# Side-chain swaps in a minibinder against a Campylobacter HTH protein

The target, an HTH domain-containing protein from Campylobacter: MIKLYDELMKNRQLTKSTQLVFYVLNDFYKSSKNTNKHGEKVCRIKSKDIQALLNISQQTVVRAMKALSKAGYIEVSHGYLHVYEIKVLKVFK

The starting binder, 94 residues long: HEEEEEEEESREERMIRHALRVLSFLAKMLRFRLEEEAEKKKKKKEKREALERAIRRVISAIRRLRRRAKGKRSPSEVLKEVRAIISEFLKALQ

Predicted complex (target, then binder):
């Protein structure tokens, strides 16, 4: 719980907006009951909802998703029609 | 979505809950920045005090918005206020 977010905040390769995007993704992921075709837990979230929640542009969301995926925080399966399917890879108890 | 028992909680109300958690995390980000500034040599009292004021403002906003969300039936107004607060402090945090 606290260690994940402490690690996130210390990661200087991530902008502050990218850190907030991950927080949003993980907050949705924790309550998600959705699974992908392999039975793995995922959350499905619209880019528009992230944009509205954080008051950031679509381009900022795209950049954040790329940065989070590259850093190993998430796995993005779908981006079609601005709906993301997210598996969170860095989860603490 | 299999949330039939939670149809009382609209999509906007769920978004407000997420938004309040984001504000709480923003407060944590501000505290982390305050700790970083406190550990630097020649810390500026002015910058430290500005961060402390920002933290208090965010916490006060969280309390106020929780009360409005419970008593008020206008979720879109609450979301607009949350978005403005996030935007203001995200810019300041950069």
């Amino acid at each position: 719980m606290i260690k994940l977010y402490d690690e996130l905040m210390k990661n200087r390769q991530l902008t502050k907006s990218t850190q907030l995007v991950f927080y949003v993704l993980n907050d949705f992921y924790k309550s998600s009951k959705n699974t992908n075709k392999h039975g793995e837990k995922v959350c499905r979230i619209k880019s528009k909802d992230i944009q509205a929640l954080l008051n950031i542009s679509q381009q900022t969301v795209v950049r954040a998703m790329k940065a989070l995926s590259k850093a190993g925080y998430i796995e993005v399966s779908h981006g079609y029609l601005h709906v993301y399917e997210i598996k969170v890879l860095k989860v603490f108890k | 979505h299999e949330e039939e028992e939670e149809e009382e909680e609209s999509r906007e109300e769920r978004m407000i809950r997420h938004a309040l958690r984001v504000l709480s995390f923003l407060a944590k980000m501000l505290r982390f920045r305050l700790e970083e500034e406190a550990e630097k040599k020649k810390k500026k009292k002015e910058k430290r005090e500005a961060l402390e004021r920002a933290i208090r403002r965010v916490i006060s906003a969280i309390r106020r918005l929780r009360r409005r969300a419970k008593g008020k039936r206008s979720p879109s107004e609450v979301l607009k206020e949350v978005r403005a607060i996030i935007s203001e402090f995200l810019k300041a945090l950069q």

The site combines nonpolar side chains, including the target's Met9, Leu20, Tyr23, Leu53 and Leu54, with polar ones such as its Lys16, Asp27, Asp49 and Asn55. The binder meets them with helices 1 and 3.

All structures and binding effects here come from computation, not experiment. Each trial begins from the best design so far, and residues belong to the binder unless marked as the target's.

## Trial 1: Met15→Val + Lys28→Arg + Met29→Lys

On helix 1, Met15 rests against target Phe28 and Leu53, Lys28 grazes target Met9, and Met29 touches target Met9, Lys16, Gln19 and Leu20. Predicted binding is weaker with the swaps, and no reliable pose emerges. Lys29 may be repelled by target Lys16, though the other swaps could share the blame.

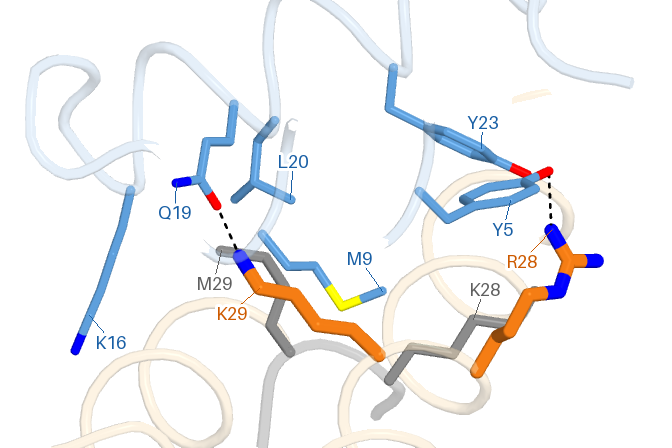
Met29→Lys and Lys28→Arg near target Met9 and Lys16, with old side chains gray, new ones orange and target residues blue. Throughout, dashed lines are the polar contacts of just the one model drawn; the discussion ignores those that don't recur across predictions.

## Trial 2: Glu8→Arg + Val22→Ala + Arg73→Glu

Val22 on helix 1 touches target Tyr23, while loop residues Glu8 and Arg73 have no lasting target contact. Predicted affinity is about the same, so the starting design stays. Ala22 only skims the target and Phe25 leaves target Leu20, suggesting that some packing here is dispensable.

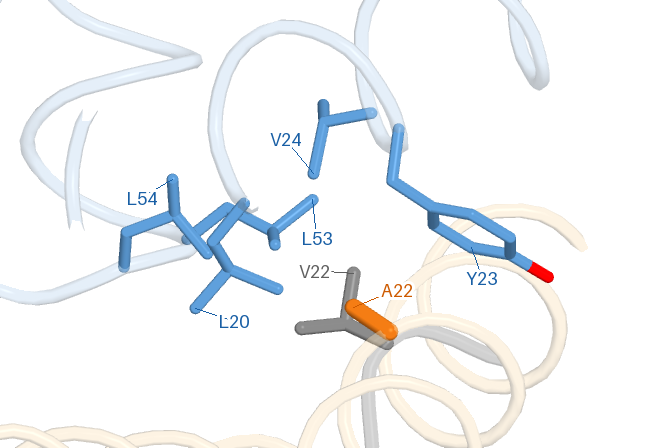
Val22→Ala among target Leu20, Tyr23, Val24 and Leu53.

## Trial 3: Arg11→Asn + Met15→Val + Phe25→Leu

Along helix 1, Arg11 forms a salt bridge with target Asp49, Met15 meets target Phe28 and Leu53, and Phe25 nestles among target Tyr5, Leu8, Met9, Leu20 and Tyr23. The variant scores below the starting design. Its placement is uncertain, but leucine may fill Phe25's broad pocket less well than a ring does.

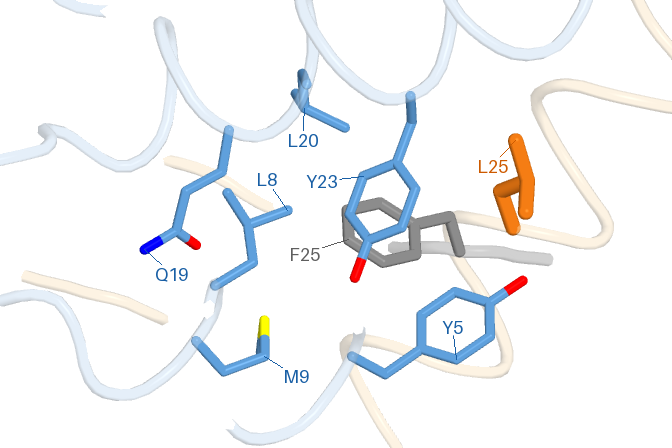
Phe25→Leu with target Tyr5, Met9, Leu20 and Tyr23.

## Trial 4: Arg33→Glu + Glu35→Arg + Val58→Ala

Arg33 and Glu35 on helix 1 and Val58 on helix 2 all lack a consistent partner on the target. The swaps bring a large predicted gain and are carried forward.

Glu33 forms a salt bridge with target Lys16, while Arg35 and Ala58 stay out of the interface. Val22 and Leu26 replace Met29 against target Leu20, and Ser87 gains a hydrogen bond to target Asn55. Turning a positive charge negative beside a lysine is a plausible cause, although that swap is not tested alone.

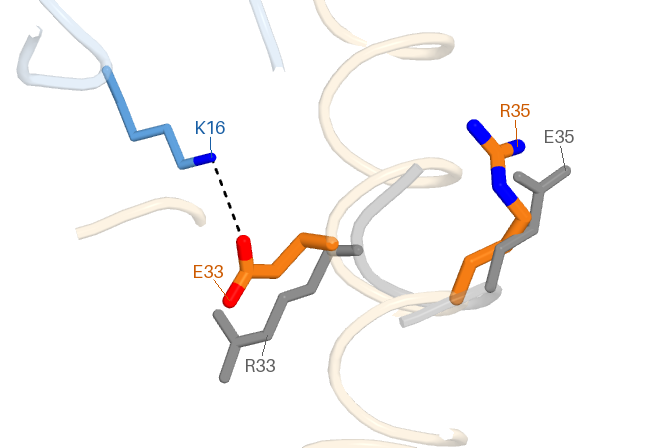
Arg33→Glu and Glu35→Arg, shown with target Lys16.

## Trial 5: His18→Arg

His18 on helix 1 hydrogen-bonds to target Asp27 and lies against target Phe28. With arginine, predicted affinity is much lower. Arg18 makes a salt bridge to that aspartate and reaches target Leu53, but Met15 loses its packing on target Phe28, as does Arg83 on target Ala52 and Leu53. The longer side chain probably disturbs its neighbors, at a cost the salt bridge cannot repay.

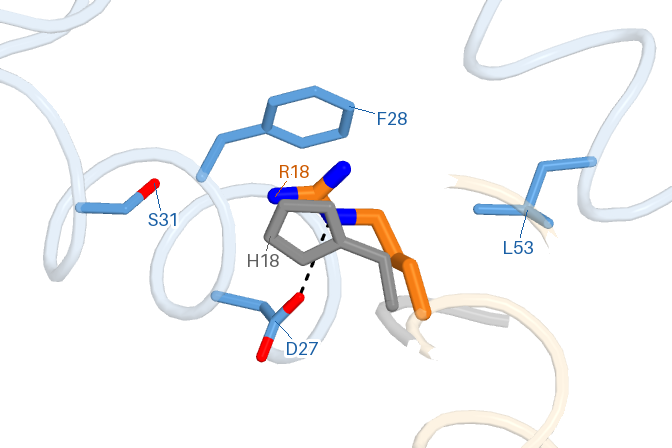
His18→Arg beside target Asp27, Phe28 and Leu53.

## Trial 6: Arg11→Trp

In the best design so far, Arg11 no longer holds a steady target contact. The swap leaves predicted binding essentially unchanged and is not kept. Trp11 leans on target Asp49, and Met15 shifts from target Phe28 to Leu53, apparently with little net benefit.

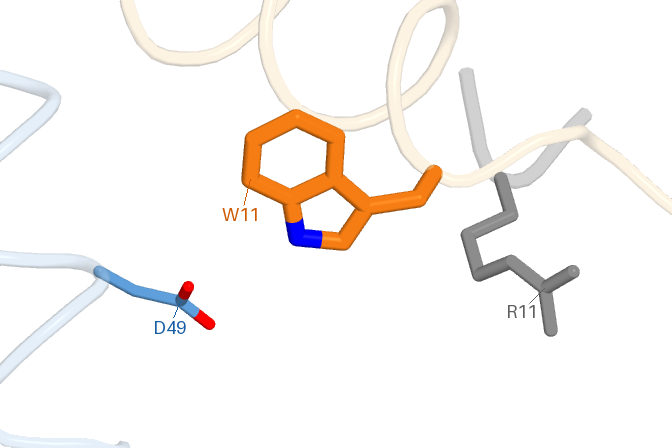
Arg11→Trp near target Asp49, with the old binder overlaid on the new pose.

## Trial 7: Ile85→Tyr

Ile85 sits on helix 3 without engaging the target. The variant is predicted to bind more tightly and becomes the best design so far. Tyr85 makes no lasting target contact either, and Arg21 loses a backbone hydrogen bond with target Tyr23. The contacts do not explain this gain.

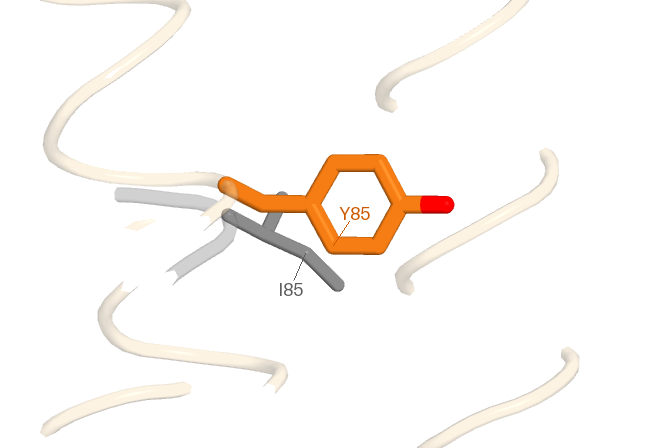
Ile85→Tyr, with no target residue close enough to draw.

## Trial 8: Ala19→Gly + Leu26→Gln + Leu90→Ala

On helix 1, Ala19 brushes target Leu53 and Leu26 meets target Leu20. On helix 3, Leu90 covers target Lys16 and Leu20. A large predicted loss follows. Gly19 and Gln26 keep their positions' contacts, but Ala90 falls short of the target and Leu93 leaves target Lys16. Reduced nonpolar packing and a helix loosened by glycine may both contribute.

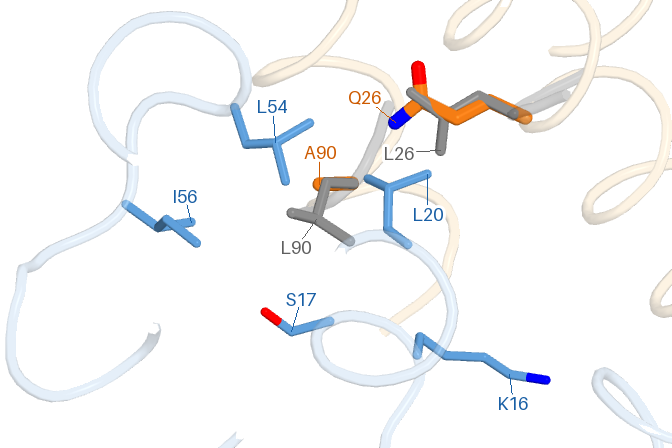
Leu90→Ala and Leu26→Gln around target Lys16 and Leu20.

## Trial 9: Val22→Gly + Met29→Ser + Phe32→Val

These positions line helix 1: Val22 touches target Leu20 and Tyr23, Met29 target Met9 and Lys16, and Phe32 target Met9 and Lys10. Predicted binding is far weaker, and the binder cannot be placed with confidence. Shrinking all three likely strips away too much nonpolar surface.

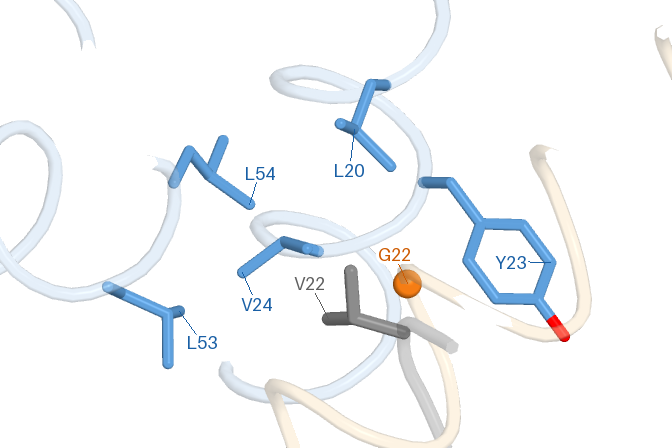
Val22→Gly facing target Leu20, Tyr23 and Leu53.

## Trial 10: Arg21→Lys + Leu93→Gly + Gln94→Tyr

Arg21 on helix 1 lies along target Tyr23 and pairs with target Asp27. At the binder's end, Leu93 contacts target Lys16 and Gln94 grazes target Ser17. This variant scores far below the best design so far.

Lys21 preserves the salt bridge with less packing, Gly93 loses contact, and Tyr94 only skims target Lys16. Val22 and Leu26 also give way to Met29 at target Leu20. Conserving charge seems insufficient when the surrounding fit changes.

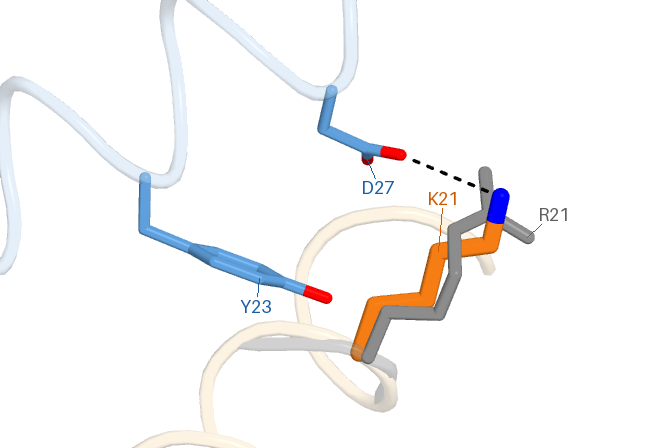
Arg21→Lys beside target Tyr23 and Asp27.

## Trial 11: Phe32→Gln + Glu33→Gly + Ile86→Thr

Phe32 covers target Met9 and Lys10, Glu33 pairs with target Lys16, and Ile86 on helix 3 meets target Leu54. Predicted affinity is much lower. Thr86 retains its contact and Phe25 picks up target Leu8, but Gln32 hardly reaches the target and Gly33 makes no salt bridge. Those two losses are likely contributors.

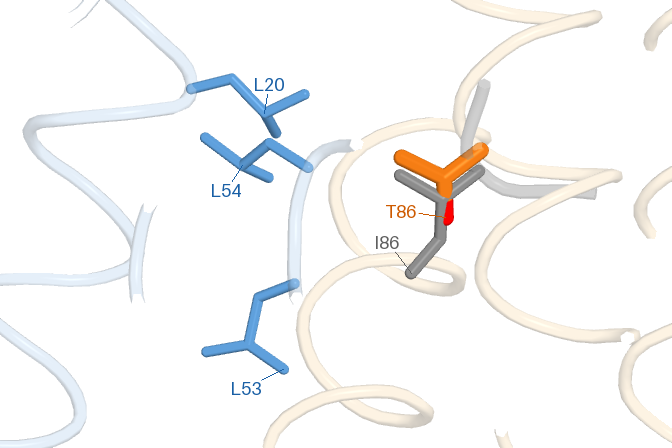
Ile86→Thr near target Leu20, Leu53 and Leu54.

## Trial 12: Glu49→Lys

The binder's Glu49 lies on helix 2, outside the interface. Reversing its charge has little effect on predicted binding, so glutamate stays. Lys49 finds no target partner either, which probably explains the indifference.

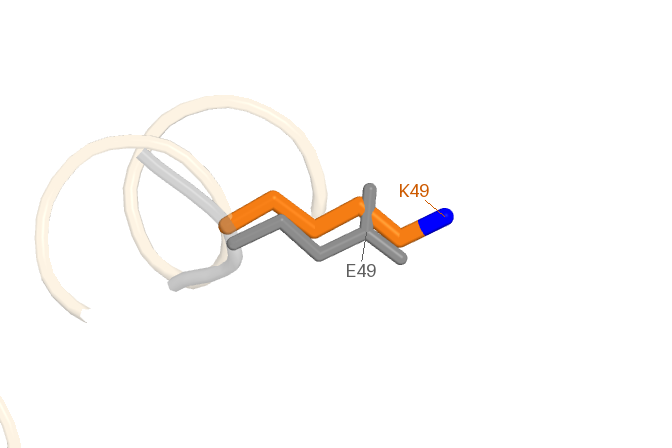
Glu49→Lys, with no target residue within drawing range.

## Trial 13: His18→Tyr + Phe25→Val + Leu26→Trp

His18 hydrogen-bonds to target Asp27, Phe25 sits among target Tyr5, Met9, Leu20 and Tyr23, and Leu26 touches target Leu20. The result is a large predicted loss, with no dependable pose. Valine may underfill the pocket while the bulkier rings at 18 and 26 crowd the interface.

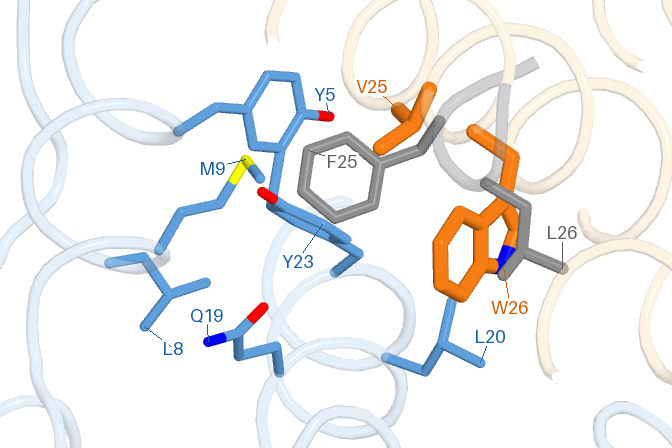
Phe25→Val and Leu26→Trp with target Met9, Leu20 and Tyr23.

## Trial 14: Arg11→Asp + Lys28→Ile + Leu90→Glu

Arg11 and Lys28 lightly touch target Asp49 and Met9, respectively, and Leu90 rests on target Lys16 and Leu20. The variant is predicted to bind more weakly.

Ile28 settles against target Met9, Asp11 has no partner, and Glu90 keeps only target Leu20. Arg83 also loses its hydrogen bond to the backbone of target Ala52. Placing a charge against a leucine is probably costly, since the glutamate gains no salt bridge in return.

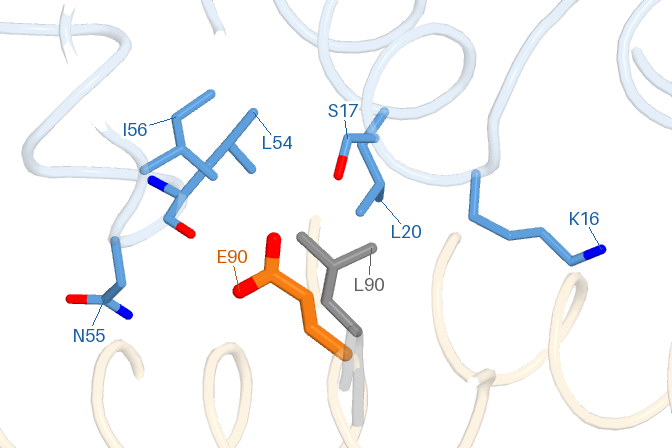
Leu90→Glu near target Lys16, Ser17 and Leu20.

## Trial 15: Arg21→Lys + Phe25→Leu + Leu93→Gln

Arg21 engages target Tyr23 and Asp27, Phe25 fills its nonpolar pocket, and Leu93 leans on target Lys16. Predicted binding is much weaker, and no convincing pose is found. Every variant lacking Phe25 fares this way in placement and scores lower, which points to the ring, though other swaps always accompany its removal.

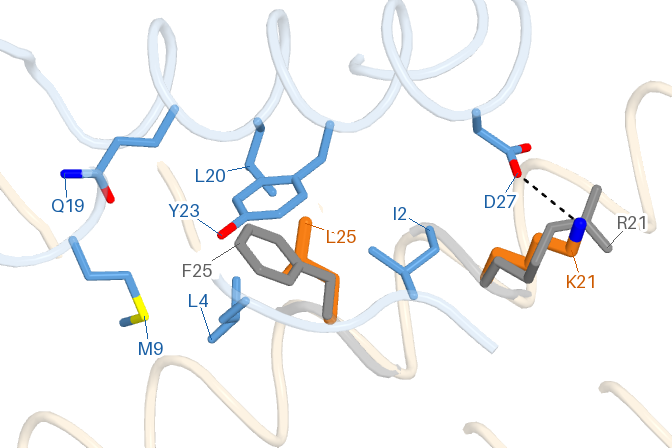
Phe25→Leu and Arg21→Lys with target Leu20, Tyr23 and Asp27.

## Trial 16: Arg11→Trp + Leu79→Phe + Val82→Met

Arg11 just brushes target Asp49, while Leu79 and Val82 on helix 3 make no sustained target contact. Predicted affinity is higher, and all three swaps are kept.

Trp11 hydrogen-bonds to target Asp49 and touches target Ala52, Phe79 reaches target Leu53, and Met82 stays off the target. Arg83 adds a hydrogen bond to target Asn55, and Arg21 regains its backbone hydrogen bond with target Tyr23. Since Arg11→Trp alone is neutral in an earlier design, the helix 3 swaps probably contribute, directly or by helping to seat the tryptophan.

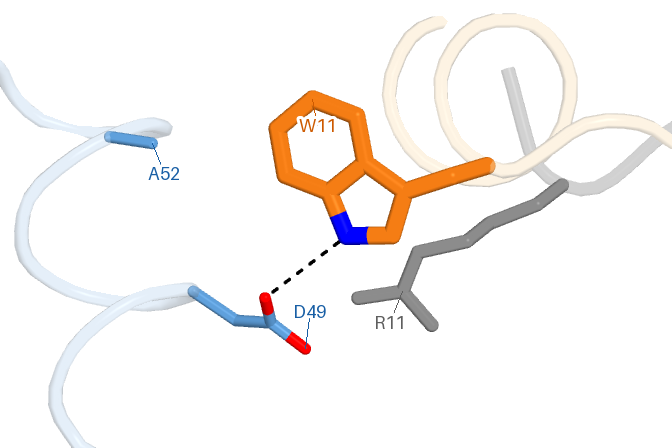
Arg11→Trp beside target Asp49 and Ala52.

## The resulting design

The overall best comes from trial 16 and carries Arg11→Trp + Arg33→Glu + Glu35→Arg + Val58→Ala + Leu79→Phe + Val82→Met + Ile85→Tyr. It scores far above the start, with a confidently predicted interface.

Its sequence: HEEEEEEEESWEERMIRHALRVLSFLAKMLRFELREEAEKKKKKKEKREALERAIRRAISAIRRLRRRAKGKRSPSEVFKEMRAYISEFLKALQ

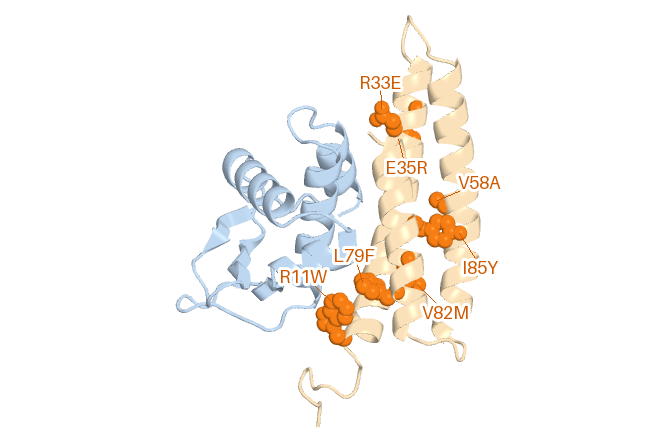
The final complex, with the target pale blue, the binder pale orange and side chains that differ from the start as orange spheres.

## What this target wants from a binder

The predictions favor a broad nonpolar face. On helix 1, that means an aromatic ring at 25 among target Tyr5, Met9, Leu20 and Tyr23, supported by Met15, Leu26, Met29 and Phe32. On helix 3, Phe79 and Ile86 cover target Leu53 and Leu54, while Leu90 and Leu93 lie along target Lys16. Most of this evidence comes from combined swaps, so individual shares are uncertain.

They also favor matched polar partners: His18 and Arg21 for target Asp27, Glu33 for target Lys16, Glu36 for target Arg12, Trp11 for target Asp49, and Arg83 and Ser87 for target Asn55.

The predictions argue against arginine at 18, glycine along the contact helices, and making the large nonpolar residues smaller or polar. Alanine at 22 appears tolerated, as does a charge reversal at 49. Positions without target contacts still deserve attention, given the predicted gain from tyrosine at 85.